# Reshaping a minibinder against SH3 domain-binding glutamic acid-rich-like protein 3

A loop glycine, its backbone left open by the lack of a side chain, marks this site on SH3 domain-binding glutamic acid-rich-like protein 3 from Archosauria.

Target sequence: MPAGRRRGCRSSLPPFFHPPSLPRCSPGRAGAGSGRDRTLSTLKVYSTSVTGSREIKSQQSEVTRILDGKNIKYELVDISQDNALREEMRAKAGNPKAIPPQIVNGDQYCGDYELFVEAVEQNTLQEFLKLA

Starting 76-residue minibinder: SDEKIYNKIYNIVILTLEILEYEPDPDERIENLEDLIDDLYDLLEETDNPEIIIIIKILISILEYILEEVKRRKQQ

Folding the sequences together gives this model.
């Protein structure tokens, strides 16, 4: 467990964090613009820029390459920046041992790397990402 | 921000300890440590704070020492 002894970490539960007045992702993030009424649910890819694992880095890169190549908008969330983001990822995955990459759409858990790759191979990525 | 960089440094320290305790394959240990050292060099580019730069350089020296010890023990 990280020994981040920062009392008063202010990251609250993520279900209440939607862009309130702009349908676009906030400017300091993946920079993906909004183009549809579905901006209330935002696709997030949890990742880590610090991992010590080429496998995890490769998995994260494959997810983002595929999403970029299909022009699917998402926010890239780097959990190494704040322990609260790691806890957010694990809470949404329902797994206290979850590791990146993890994909969510708003409050809905989509899956991890294995499930993402399976959805790409089976041509069910839209269903996997909850883009209905 | 400096807080984000300190959190990344903390994660690198924890990951180093996990590799040494739980990764028994010396080739994987070497690869994982090399990746963390690369992450430290990337962090040097993310900050202009001289205190953080000193901490990162110290950590690079420590991880490089650990890496060389892992390599030395693999050769034995």
């Amino acid at each position: 467990m990280p020994a981040g002894r920062r009392r008063g970490c202010r990251s609250s539960l993520p279900p209440f964090f939607h862009p309130p007045s702009l349908p676009r992702c906030s400017p300091g993030r993946a920079g993906a613009g909004s183009g549809r009424d579905r901006t209330l649910s935002t696709l997030k890819v949890y990742s880590t820029s610090v991992t010590g694992s080429r496998e995890i880095k490769s998995q994260q890169s494959e997810v983002t390459r595929i999403l970029d190549g299909k022009n699917i908008k998402y926010e890239l969330v780097d959990i190494s920046q704040d322990n609260a983001l790691r806890e957010e990822m694990r809470a949404k995955a329902g797994n206290p041992k979850a590791i990146p990459p993890q994909i969510v759409n708003g409050d809905q858990y989509c899956g991890d790397y294995e499930l993402f790759v399976e959805a790409v191979e089976q041509n069910t990525l839209q269903e996997f990402l909850k883009l209905a | 921000s400096d807080e984000k960089i300190y959190n990344k440094i903390y994660n690198i320290v924890i990951l180093t300890l996990e590799i040494l305790e739980y990764e028994p394959d010396p080739d994987e240990r070497i690869e994982n440590l090399e990746d963390l050292i690369d992450d430290l060099y990337d962090l040097l580019e993310e900050t202009d704070n001289p205190e953080i730069i000193i901490i990162i350089k110290i950590l690079i020296s420590i991880l490089e020492y650990i890496l060389e010890e892992v390599k030395r023990r693999k050769q034995q």

The binder's second helix crosses that glycine, target G52, and reaches target R54 and K57. Its first helix meets target V50, T51 and the region around S80. All structures here are computed, so every effect on binding is a prediction rather than a measurement.

## D39H

Problem: What happens when histidine replaces aspartate 39 in the binder's second helix?

Solution: Predicted binding is much weaker. D39 forms a salt bridge with target K57, which a mostly neutral histidine probably cannot sustain, and the variant has no reliable docking position.

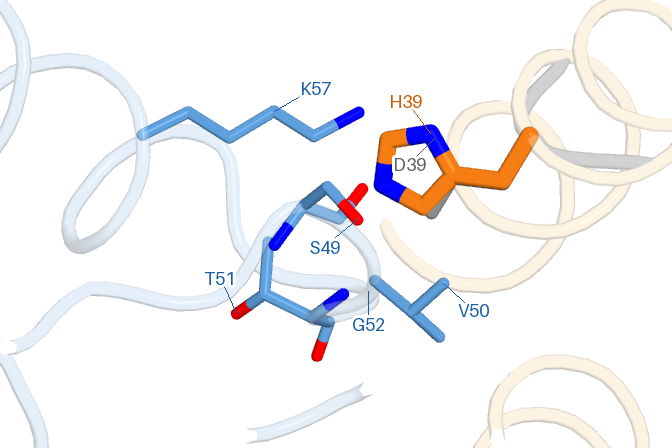
D39H overlaid on the earlier pose near target K57, with the old side chain gray, the new one orange and target residues blue. These views use one predicted model apiece and draw its polar contacts as dashes; the text counts only contacts that most of the models share.

## K8R and L15P

Problem: How do arginine at 8 and proline at 15 fare together in the first helix?

Solution: The predicted effect is strongly negative. Binder K8 contacts target S49, V50, D78 and S80, and L15 rests against target V50 and T51, but the variant cannot be placed confidently. Proline may disrupt the helix, though neither replacement is tested alone.

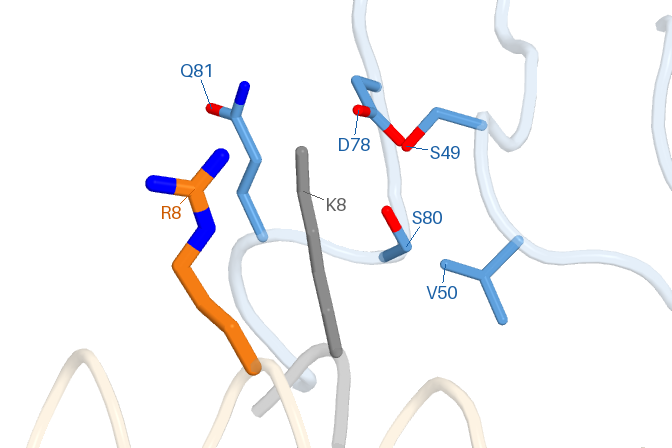
K8R overlaid on the earlier pose beside target S49, V50 and D78.

## D39E

Problem: What if the binder's acid at 39 grows by one carbon?

Solution: This is predicted to diminish binding sharply. No dependable pose emerges despite the conserved charge, suggesting that pairing with target K57 here requires aspartate's shorter reach.

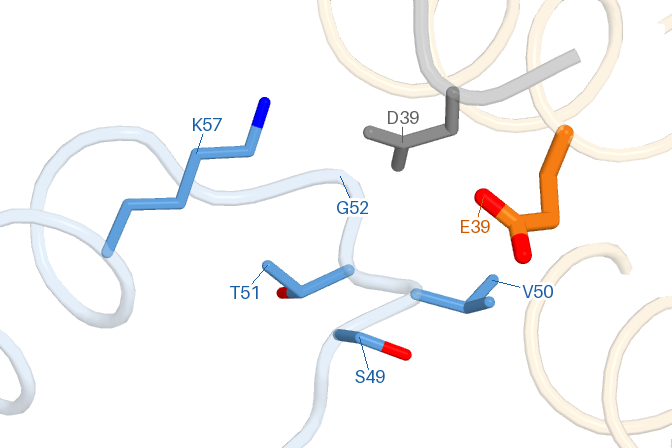
D39E near target T51 and K57.

## D35V

Problem: How does valine compare with aspartate at 35 in the second helix?

Solution: Predicted binding is stronger, and this variant becomes the current lead. D35 hydrogen-bonds to the target's G52 backbone and pairs with its K57. In a shifted pose, valine instead nestles against target G52, R54 and K57. A compact nonpolar group plausibly suits the bare glycine and the hydrocarbon stems of those basic residues.

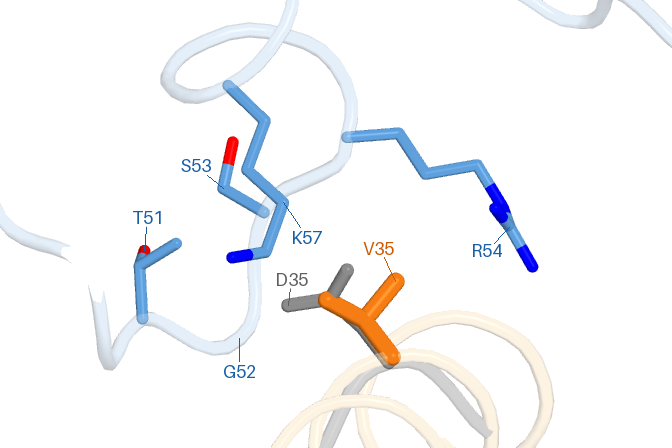
D35V beside target G52, R54 and K57, with the old binder overlaid on the new pose.

## K4Q

Problem: What follows from swapping lysine for glutamine early in the first helix?

Solution: Predicted binding is about the same, so the current lead stays. The pose shifts and glutamine adds a hydrogen bond to the existing contact with target Q81, perhaps merely replacing a bond to water.

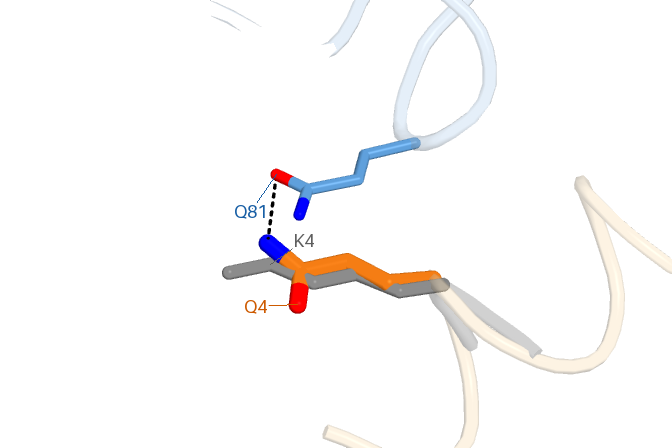
K4Q beside target Q81.

## D27L

Problem: What does leucine do in place of the second helix's aspartate 27?

Solution: The predicted effect is neutral, and leucine is not kept. Neither side chain touches the target consistently, which probably explains the indifference.

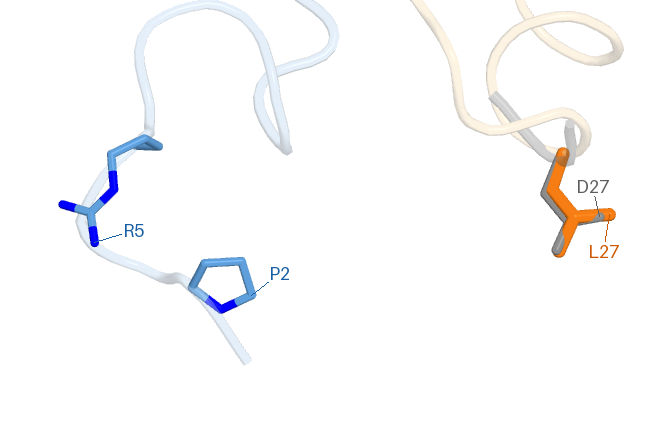
D27L with target P2 and R5.

## L36D

Problem: How does the second helix respond when leucine 36 becomes aspartate?

Solution: The replacement is predicted to weaken binding greatly. Leucine lies against target G52, whereas aspartate only grazes it in an altered pose. A charge is probably costly beside a glycine that cannot compensate for it.

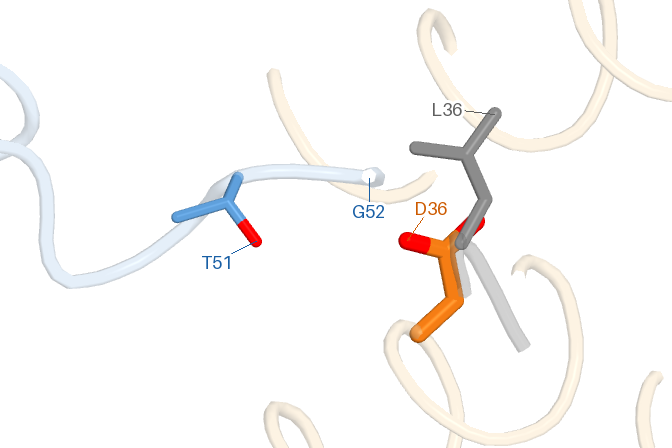
L36D near target T51 and G52.

## N32S

Problem: What comes of shortening asparagine 32 to serine in the second helix?

Solution: Predicted binding hardly changes, and the current lead keeps asparagine. Both residues touch target G52. Serine also hydrogen-bonds to its backbone as the pose shifts, without evident benefit.

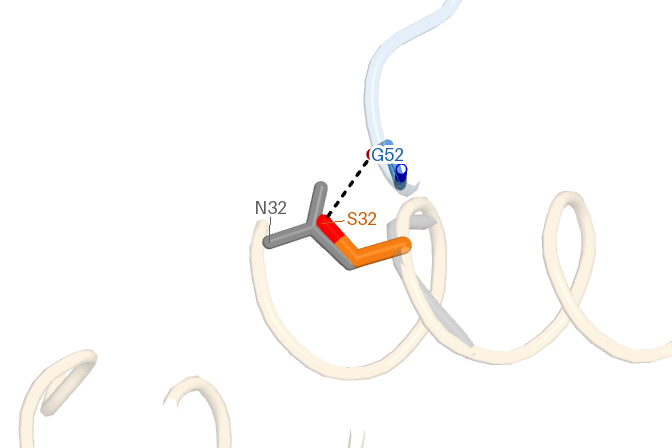
N32S at target G52, with the old binder overlaid on the new pose.

## N32S and L36K

Problem: What if that serine comes with lysine at binder position 36?

Solution: Predicted binding is far weaker. Both original residues touch target G52, and the variant finds no convincing placement. Since N32S alone is neutral, lysine is the likely cause, again putting a charge where leucine sat.

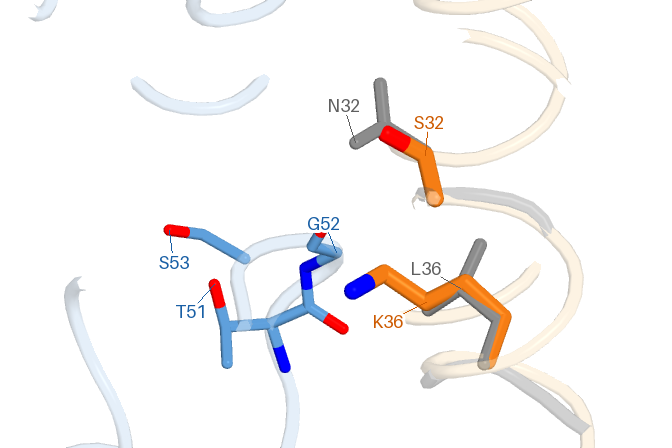
N32S and L36K overlaid on the earlier pose near target T51, G52 and S53.

## E18Y

Problem: How does tyrosine perform in place of the first helix's glutamate 18?

Solution: Predicted binding stays roughly level, so glutamate remains. E18 only brushes target P15, while tyrosine lies against target P14, P15 and F16 in a shifted pose. The contacts do not explain the lack of gain.

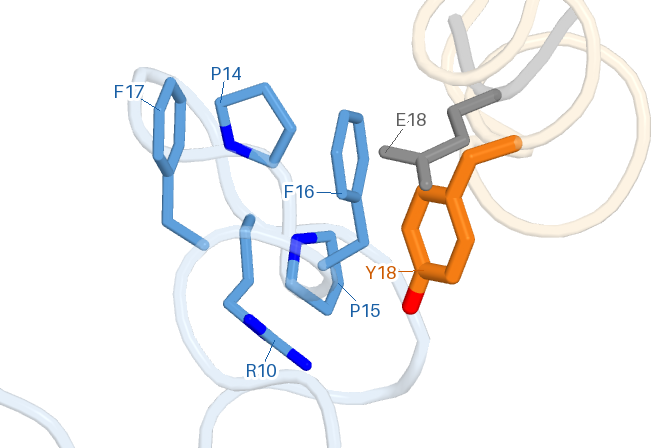
E18Y beside target P14, P15 and F16.

## K8S

Problem: What results from trimming lysine 8 to serine in the first helix?

Solution: The predicted effect is large and negative. Lysine forms a salt bridge with target D78, hydrogen-bonds to target S49 and leans on target V50 and S80. Serine bonds only to target Q81. As the pose moves, binder N11 reaches target V50, but binder N7 and L36 lose contacts.

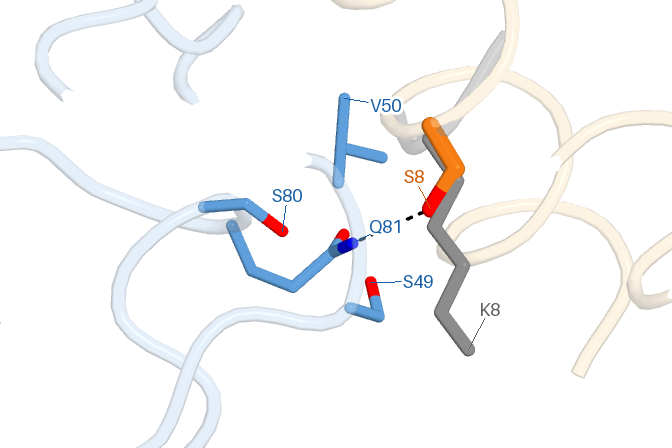
K8S near target S49 and Q81, with the old binder overlaid on the new pose.

## K8I

Problem: What about isoleucine at the same binder position?

Solution: It is predicted to diminish binding. Isoleucine touches target Q81 but cannot reproduce lysine's polar bonds, a likely reason. The shifted binder gains a hydrogen bond from N11 to target R86, yet loses N7's bond to target S80 and L15's contact with target T51.

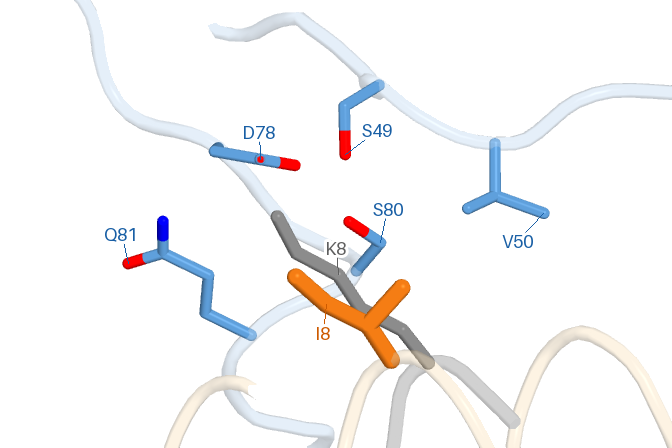
K8I near target S49, D78 and Q81.

## D38E

Problem: What happens when aspartate 38 in the second helix lengthens to glutamate?

Solution: This is predicted to boost binding, and it joins D35V in the current lead. Aspartate scarcely reaches target R54, whereas glutamate forms a salt bridge with it, probably thanks to the extra carbon. The pose adjusts, and binder N7 gains a hydrogen bond to the target's Q81 backbone.

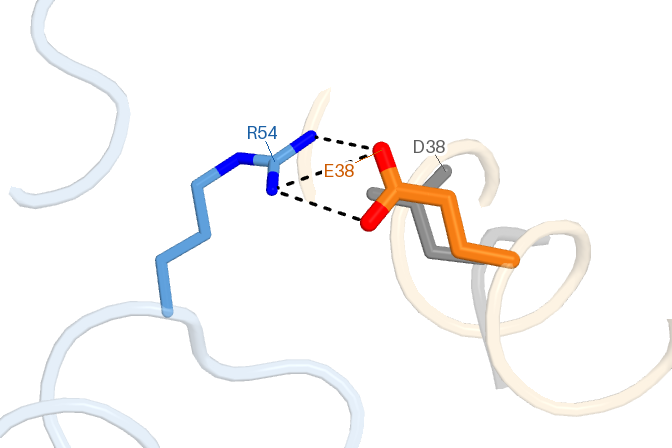
D38E beside target R54.

## L15S

Problem: How does serine fare in place of the first helix's leucine 15?

Solution: Predicted binding is much weaker. Leucine covers target V50 and T51, while serine makes no lasting contact, probably leaving a nonpolar patch exposed. The binder shifts, and its N7 loses the bond to the target's S80 backbone.

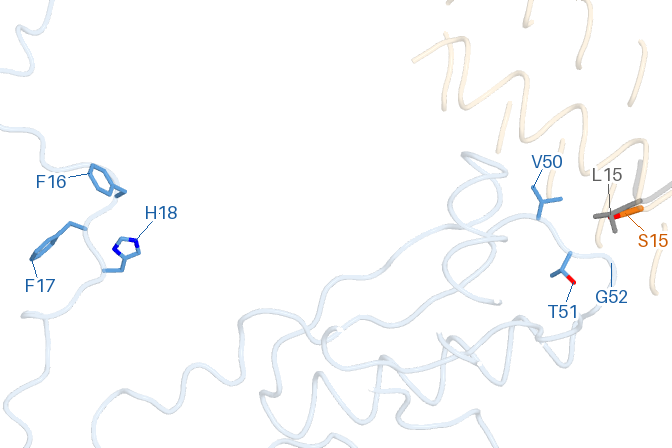
L15S near target V50 and T51.

## I19T

Problem: What does exchanging isoleucine 19 for threonine do in the first helix?

Solution: The predicted effect is negative. The pose changes, but neither residue holds a stable target contact, so the contacts leave this unexplained.

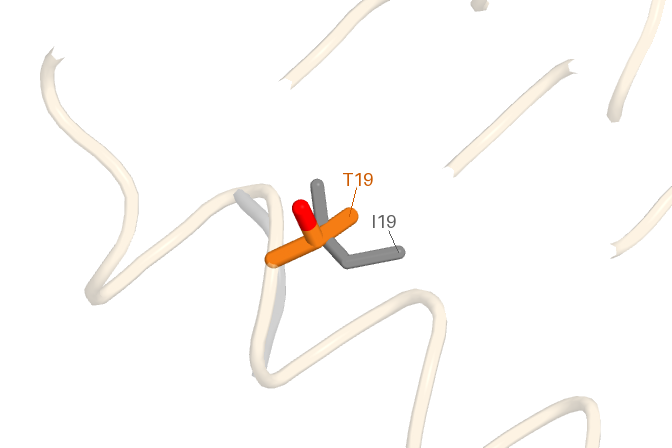
I19T with the old binder overlaid on the new pose and no target residue close enough to draw.

## L15K and D39E

Problem: How do lysine at binder position 15 and glutamate at 39 work together?

Solution: They are predicted to weaken binding severely. L15 contacts target V50 and T51, and D39 bonds to target K57 and the T51 backbone, but the variant has no trustworthy pose. D39E alone was already unfavorable in the starting design, so lysine's share is unknown.

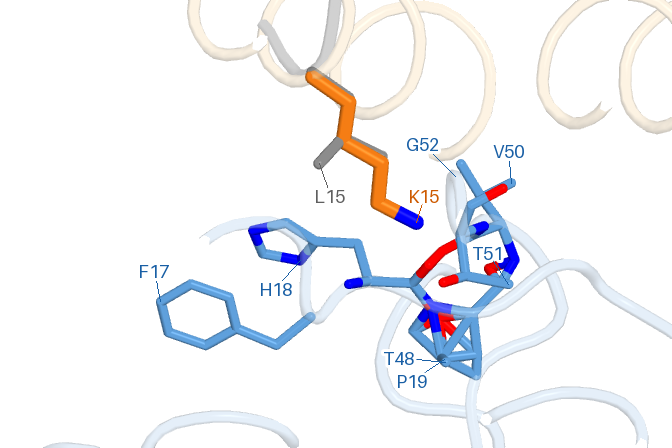
L15K overlaid on the earlier pose near target V50 and T51.

## K4Q and L15I

Problem: What comes of pairing glutamine at 4 with isoleucine at 15 in the first helix?

Solution: The pair is predicted to strengthen binding, and both enter the current lead. Q4 still touches target Q81, I15 retains target V50 but not T51, and binder N7 loses its bond to the target's Q81 backbone. These contacts do not explain the gain. K4Q was neutral in an earlier lead, which hints at isoleucine, but L15I is never tested alone.

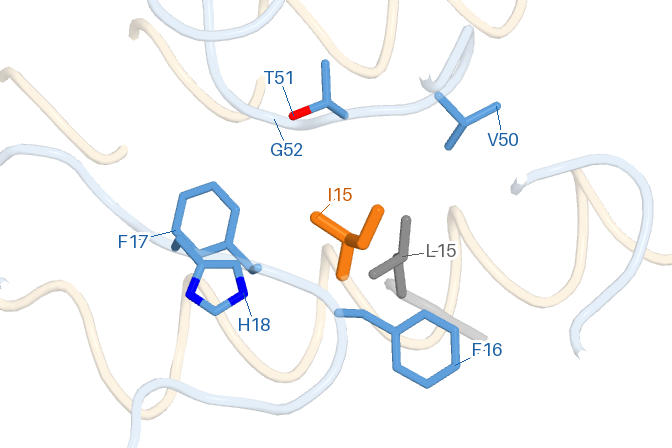
L15I near target F17, V50 and T51.

## The final design and what the target wants

The best design carries K4Q, L15I, D35V and D38E. Its interface is confidently modelled, and predicted binding is far stronger than at the start.

Final sequence: SDEQIYNKIYNIVIITLEILEYEPDPDERIENLEVLIEDLYDLLEETDNPEIIIIIKILISILEYILEEVKRRKQQ

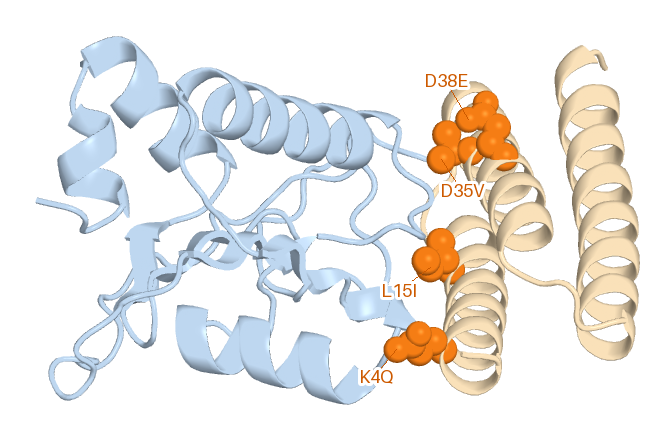
The final complex, with the target pale blue, the binder pale orange and the changed side chains as orange spheres.

On the binder's first helix, the predictions favor lysine at 8 for target D78 and S49, and a branched nonpolar residue at 15 against target V50. In the final model, binder N7 and N11 bond to the target's S80 backbone, while binder E18 engages the target loop from P14 to F17.

On the second helix, they favor nonpolar V35 and L36 over target G52, beside acids of suitable length: glutamate at 38 for target R54, and aspartate at 39 for target K57.

They disfavor charge at binder position 36, serine or isoleucine at 8, serine at 15, threonine at 19, and histidine or glutamate at 39. Extra contacts at 4, 18 or 32 bring no predicted gain by themselves.